Target, a SnoaL-like domain-containing protein: MTPKEILCQWVDAFNNADVETISELYDDNAINHQVANEPVIGKEAIKKMFEQDFSFPEMVCIVENIFEDGQWAILEWRAPLGLRGCGFFQIVNNKIIFQRGYWDKLSFLKQHNLPIE

Starting binder, a nanobody (VHH): EVQLVESGGGLVQPGGSLRLSCAASGFTFSKYSMSWVRQAPGKGLEWIGRIVKKGRIAYNPSLKSLVTISRDNSKNTLYLQMNSLRAEDTATYYCARLGWKDGRSDFIWGQGTTVTVSS

Here is the predicted structure of the unmutated complex.
Amino acid sequence: MTPKEILCQWVDAFNNADVETISELYDDNAINHQVANEPVIGKEAIKKMFEQDFSFPEMVCIVENIFEDGQWAILEWRAPLGLRGCGFFQIVNNKIIFQRGYWDKLSFLKQHNLPIE
Amino acid sequence: EVQLVESGGGLVQPGGSLRLSCAASGFTFSKYSMSWVRQAPGKGLEWIGRIVKKGRIAYNPSLKSLVTISRDNSKNTLYLQMNSLRAEDTATYYCARLGWKDGRSDFIWGQGTTVTVSS
Repeated sequence: MTPKEILCQWVDAFNNADVETISELYDDNAINHQVANEPVIGKEAIKKMFEQDFSFPEMVCIVENIFEDGQWAILEWRAPLGLRGCGFFQIVNNKIIFQRGYWDKLSFLKQHNLPIE
Repeated sequence: EVQLVESGGGLVQPGGSLRLSCAASGFTFSKYSMSWVRQAPGKGLEWIGRIVKKGRIAYNPSLKSLVTISRDNSKNTLYLQMNSLRAEDTATYYCARLGWKDGRSDFIWGQGTTVTVSS
């Protein structure tokens, strides 16, 4: 499967809050680094992150663009309340081995009414 | 043609209850995640909750004790039960279809139904 095809499966699982399906797209030792936070290392830790994230109703990924280059798929997304970002997914052997996300932490904290620290 | 039509809005007194409906047509309702969203006058959108196709529901924590979302796939209808309504719950309430197809998101919105909470 191409990196773009794996990313499309990821988006579908994300938007259905399907923790089991989305976690199986990750390699056992994958790293998910949302750069505003500490890296999440390993499939089991990533799965726990999604279990928590999917408890919020606005955790919806609206795709703006998908690009592909070599082993990488690049997702430009927005959230329903206006937060925007991008994610870089490195795909090897049909698994995400590395993911890096860029989004504005200040906008996220304000949207969720969380402290700025 | 894909359509979402909200109904059940109206004037209600504080402390009252109201059930909103969203009738869906033009697509296979059971295959889509659905949301309720509201917009108070002069305010931005506020997500109330989401029900995914397998039935899992997530609620806005600030509204969780006041609302219940359900769906009836046999009637292609999404429901929002609201209890203990307050003046601040005055808003236009929309249902939305959350979709993903072929590298592209699609959001379909209804026209909304207005709820006014007033003595």

The site centered on target residues N15 to D18 and F54 to E64, with V11, R78, P80 and L81 alongside. Numbering is sequential along each chain, not by antibody convention, and all mutations were in the binder. No binding measurements were used, and every structure and outcome was computed.

Round 1 introduced K53T and R56V in CDR2, where K53 lay against target N16 and R56 hydrogen-bonded to the backbone of target A17. The variant's predicted grip was looser than before, so the starting design remained the current lead. No reliable bound structure emerged, and the effects of the two mutations could not be separated.

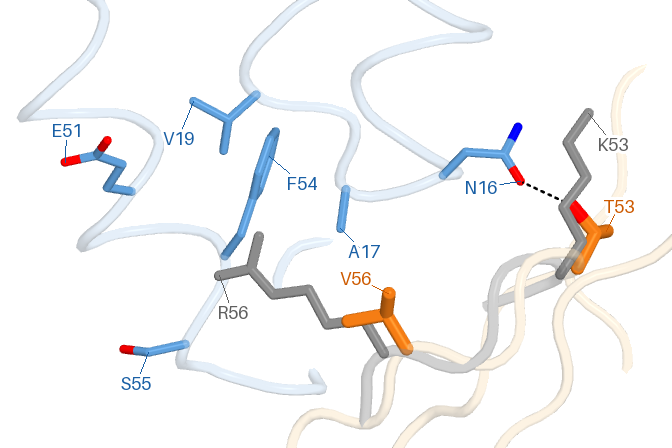
R56V and K53T near target N16, A17 and F54, with old side chains gray, new ones orange and target residues blue. In every panel, a dashed line is a polar contact in that particular model; the discussion ignores those that don't recur across predictions.

Round 2 tested W100E in CDR3, replacing a tryptophan that rested on target C8, V11, D12 and V63. This binder was expected to bind less avidly than the current lead and was dropped. Its placement was uncertain, but a charged glutamate probably suited this largely nonpolar patch less well than a broad aromatic ring.

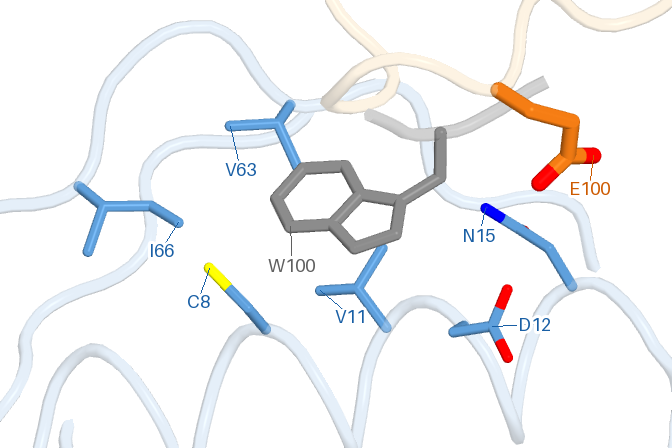
W100E beside target C8, V11, D12 and V63.

Round 3 combined S33G in CDR1, K54R in CDR2 and S105V in CDR3. Binder S33 had hydrogen-bonded to target N15 and N16, and K54 had formed a salt bridge with target D18. Binder S105 had contacted target I62 and V63, hydrogen-bonding to the latter's backbone. Predicted binding was far lower, and the set was discarded. No dependable complex was obtained, although removing both serine hydroxyls plausibly cost hydrogen bonds.

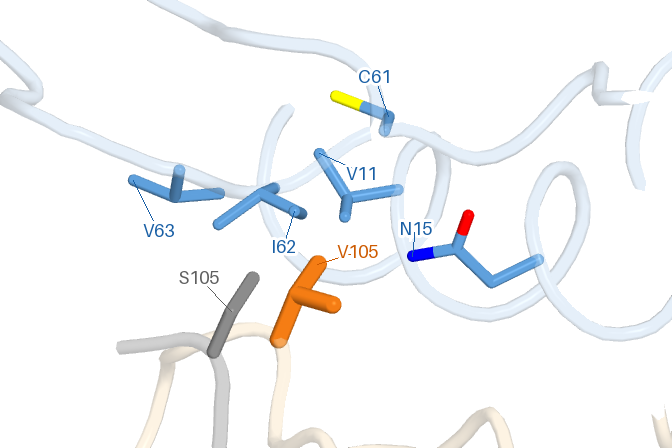
S105V beside target I62 and V63.

Round 4 made K53T, A58I and Y59M in CDR2. Binder K53 had touched target N16, while A58 sat against target S55 and P57, which Y59 only grazed. Predicted binding improved, and the variant became the current lead. T53 now hydrogen-bonded to target N16, and the larger I58 also reached target F56. Binder R50 gained hydrogen bonds to the backbone of target N15 and P57 but lost one to F54, and binder S33 lost its bond to target N15. Fuller packing and the rearranged bonds may both have helped.

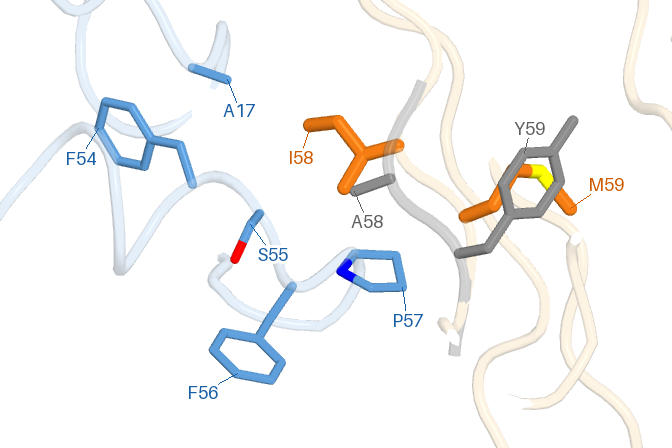
A58I and Y59M beside target S55, F56 and P57.

Round 5 applied T53V, I58V and S105A. Binder T53 and S105 had hydrogen-bonded to target N16 and V63, respectively, and I58 had covered target S55 to P57. The modelled grip was much looser, and the lead was retained. The variant could not be placed reliably, but it lacked two bonding hydroxyls and some nonpolar bulk, any of which could have mattered.

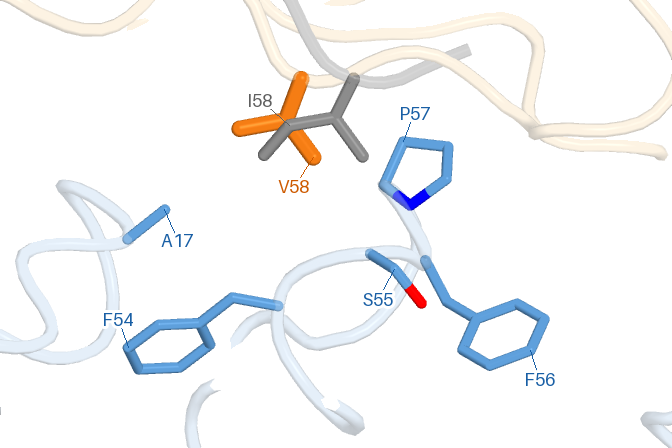
I58V near target S55, F56 and P57.

Round 6 tested R50D, V52T and I58L in CDR2. Binder R50 had hydrogen-bonded to the backbone of target N15, P57 and M59, V52 had rested on target N16, and I58 on target S55 to P57. The variant was expected to bind far less avidly and was set aside. Its binding mode was unresolved. Aspartate cannot donate hydrogen bonds to backbone carbonyls as arginine does, making R50D a likely but unisolated cause.

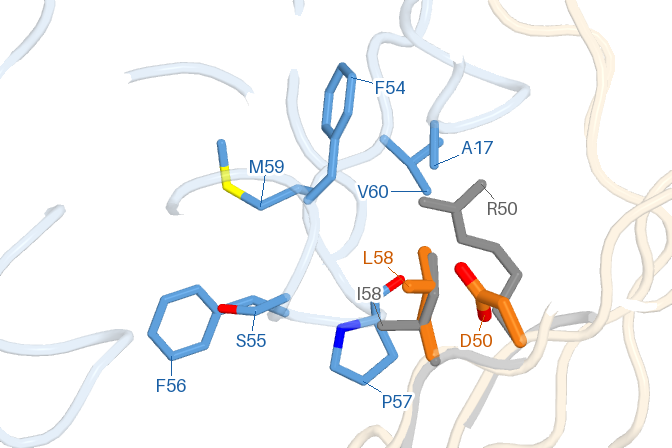
I58L and R50D near target P57, M59 and V60, with the variant overlaid on the earlier design's pose.

Round 7 made L98Q in CDR3, where leucine contacted target N15 and V60. Computed binding was about steady, and the lead kept L98. Glutamine touched the same residues, and binder L45 gained contact with target L81. A spot bordered by both polar and nonpolar groups apparently accepted either side chain.

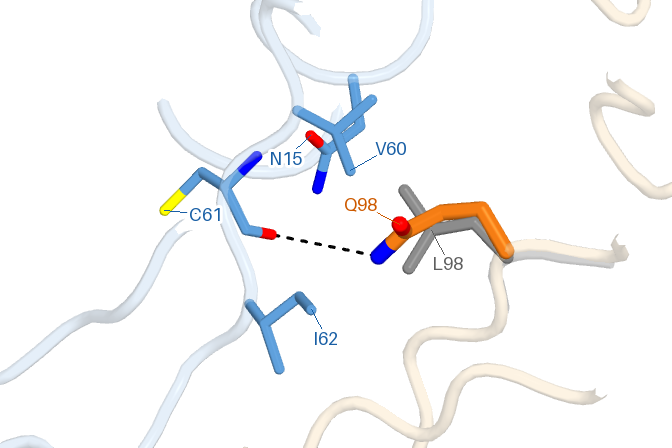
L98Q beside target N15 and V60.

Round 8 combined V52N, M59Y and S105Q. Binder V52 had lain against target N16, M59 had brushed target S55 and P57, and S105 had bonded to the backbone of target V63. Predicted binding deteriorated sharply, leaving the lead unchanged. No trustworthy structure resulted. Glutamine may have been too long for the serine's place, or asparagine a poor substitute for valine's packing.

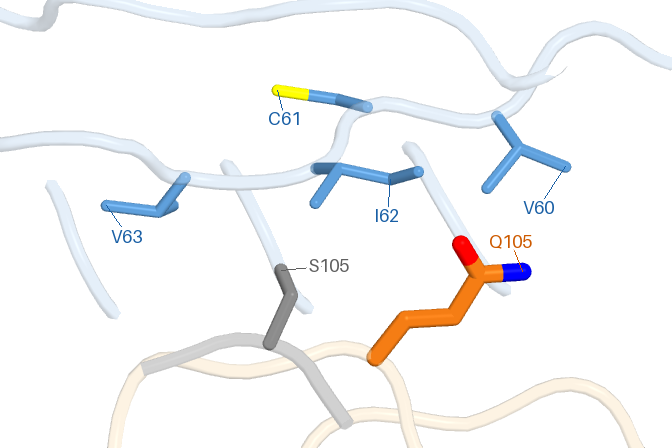
S105Q beside target I62 and V63.

Round 9 introduced I58E alone, at the isoleucine covering target S55, F56 and P57. The predicted grip was far looser, and I58 stayed. Although the complex could not be modelled with confidence, the result was consistent with the cost of burying a charge against phenylalanine and proline.

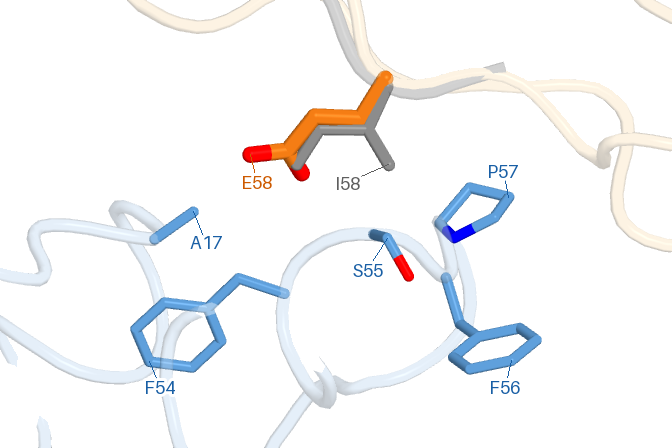
I58E near target S55, F56 and P57, with the variant overlaid on the earlier design's pose.

Round 10 tested K31D at a CDR1 position with no persistent target contact. The variant was expected to bind more avidly and became the current lead. D31 made no lasting contact either, although binder W100 gained a hydrogen bond to the backbone of target C8 and contact with target D12. An effect through charge or loop shape was possible, but direct contacts did not explain the gain.

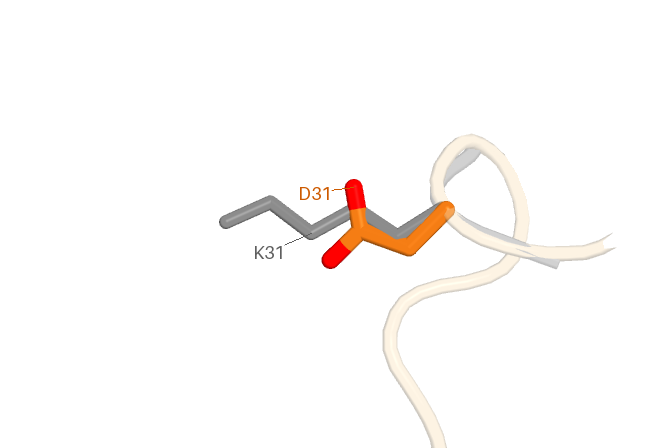
K31D, with no target residue close enough to be drawn.

Round 11 made I58V alone, again at the residue lying on target S55 to P57. Predicted binding was lower, and isoleucine was kept. Valine reached the same residues and binder P61 met target F56, but binder R56 and W100 lost their bonds to the backbone of target F54 and C8, respectively. The shorter side chain probably filled the space less well.

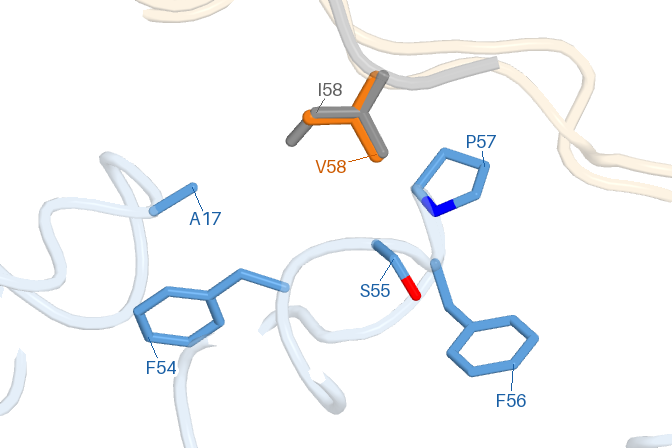
I58V beside target S55, F56 and P57.

Round 12 paired R56K with M59Y. Binder R56 had bonded to the backbone of target A17 and F54, while M59 only skimmed target S55 and P57. Computed binding improved, and both mutations entered the current lead. K56 kept the bond to target A17 and lay against that residue instead of F54, while the restored Y59 remained peripheral. Lysine may have fitted this edge better, but the contacts did not establish why the pair helped.

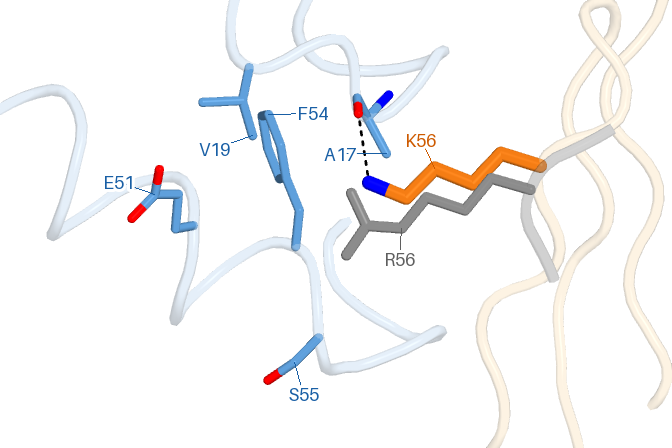
R56K near target A17 and F54.

Round 13 tested I58A, returning the residue over target S55 to P57 to its starting identity. The modelled grip was looser, so the lead kept I58. Alanine touched the same stretch and binder S33 gained a bond to target N16, but binder R50 lost its bonds to target N15 and P57. These had appeared in round 4, suggesting that isoleucine helped seat the target loop against the arginine.

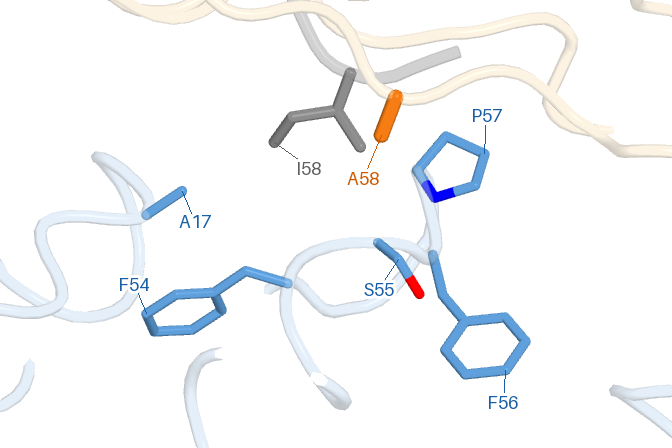
I58A beside target S55, F56 and P57.

Round 14 combined S33A in CDR1 with G103D in CDR3. Both old residues made only marginal contact, S33 with target N15 and G103 with target C8, V63 and I66. The variant was expected to bind more avidly and became the current lead. The new residues were also marginal, but other CDR3 contacts shifted. Binder R104 met target E64, S105 formed a backbone-to-backbone hydrogen bond with target V63, and D106 made a salt bridge with target R78, while W100 stopped packing against target C8 and D12. Replacing a flexible glycine may have favored this arrangement, though S33A could have contributed.

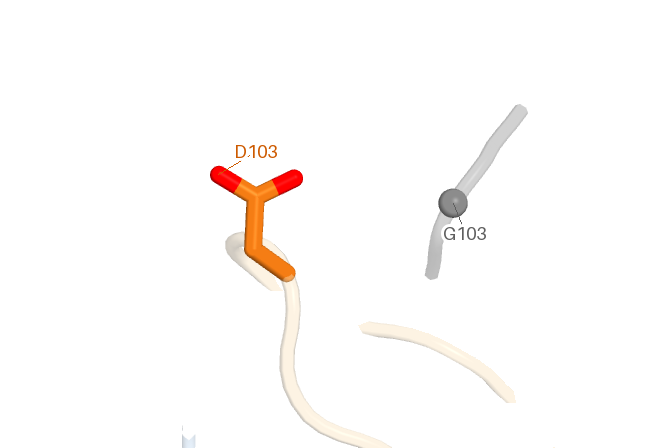
G103D, with the old binder overlaid on the new pose and no target residue close enough to be drawn.

Round 15 applied V52N, Y59S and D106W. Binder V52 had contacted target N16, Y59 had grazed target S55 and P57, and D106 had paired with target R78. Predicted binding was far lower, and the set was rejected. No reliable complex emerged. Tryptophan could not preserve the salt bridge, and V52N, shared with round 8, may also have been costly.

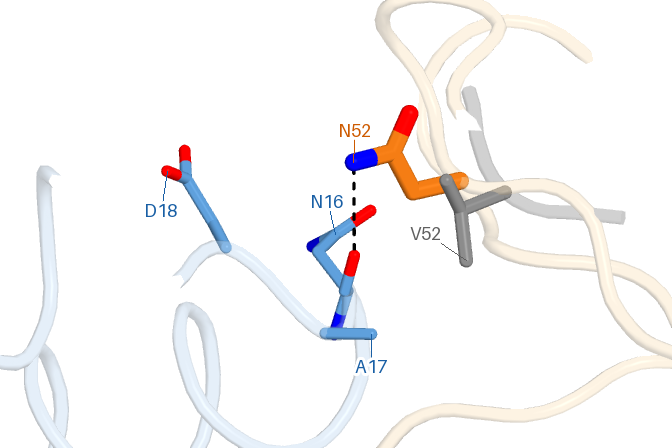
V52N beside target N16, A17 and D18.

Round 16 tested T53H, K56M and S105V. Binder T53 and S105 had hydrogen-bonded to target N16 and V63, while K56 by now only brushed target A17 and F54. Computed binding deteriorated greatly, and the lead stood. The bound arrangement was uncertain, but losing two small hydroxyl side chains was a plausible cause, as in round 5.

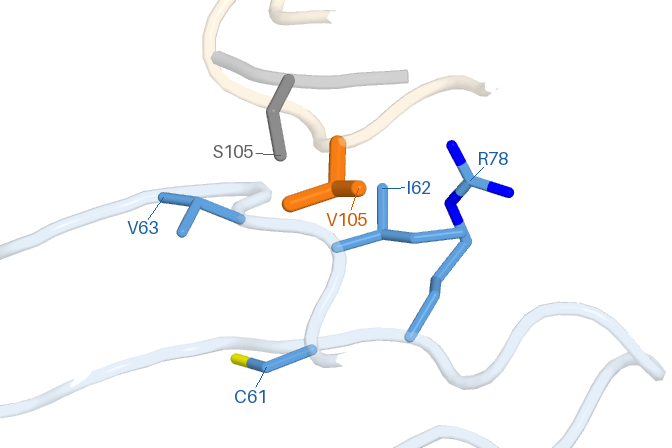
S105V near target I62, V63 and R78, with the variant overlaid on the earlier design's pose.

Round 17 paired W100Y with D103G. Binder W100 had rested on target V11 and V63, and D103 had lightly touched the latter. The predicted grip was much looser, and neither mutation was kept. Tyrosine contacted target C8 and V11 but not V63, and the contacts gained by binder R104, S105 and D106 in round 14 disappeared. This supported a role for D103 in shaping CDR3, although the smaller ring could also have been responsible.

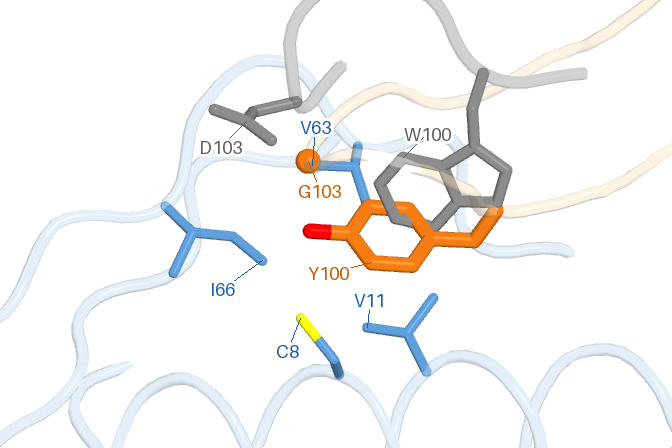
W100Y and D103G near target C8, V11 and V63, with the old binder overlaid on the new pose.

The round 14 variant ranked best overall, with predicted binding far stronger than that of the start. It carried K31D, S33A, K53T, R56K, A58I and G103D.

Final binder: EVQLVESGGGLVQPGGSLRLSCAASGFTFSDYAMSWVRQAPGKGLEWIGRIVTKGKIIYNPSLKSLVTISRDNSKNTLYLQMNSLRAEDTATYYCARLGWKDDRSDFIWGQGTTVTVSS

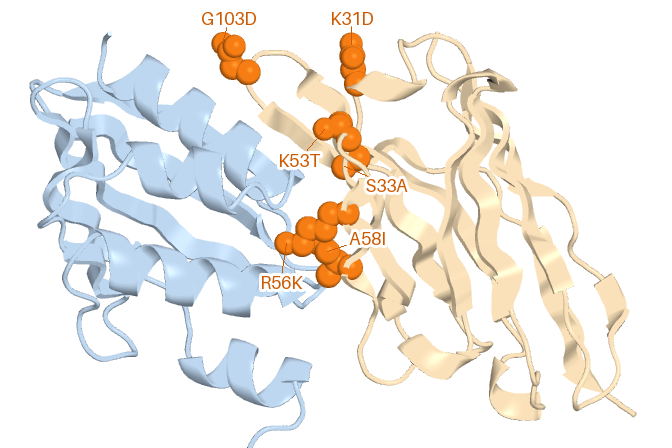
The whole final complex, with the target pale blue, the binder pale orange and side chains that differ from the start shown as orange spheres.

Against the target loop around P57, the predictions favored a binder with a large aromatic at framework position 47 (never varied), an arginine at 50 to bond to the backbone, and a nonpolar isoleucine at 58. Position 58 had the clearest evidence, since valine and alanine each weakened predicted binding and glutamate did so severely. Beside target N16, they favored a compact valine at binder position 52 and a hydrogen-bonding threonine at 53. In CDR3 they favored W100 over target V11 and V63, a small S105 against the target strand, an acidic D106 facing target R78, and the unvaried aromatic F107 over target V60, I62 and P80. Aspartates at binder positions 31 and 103 accompanied gains despite little direct contact, and position 98 accepted leucine or glutamine. The predictions argued against acidic residues at binder positions 58 and 100 and, from combined mutations only, against replacing R50, V52, T53, S105 or D106.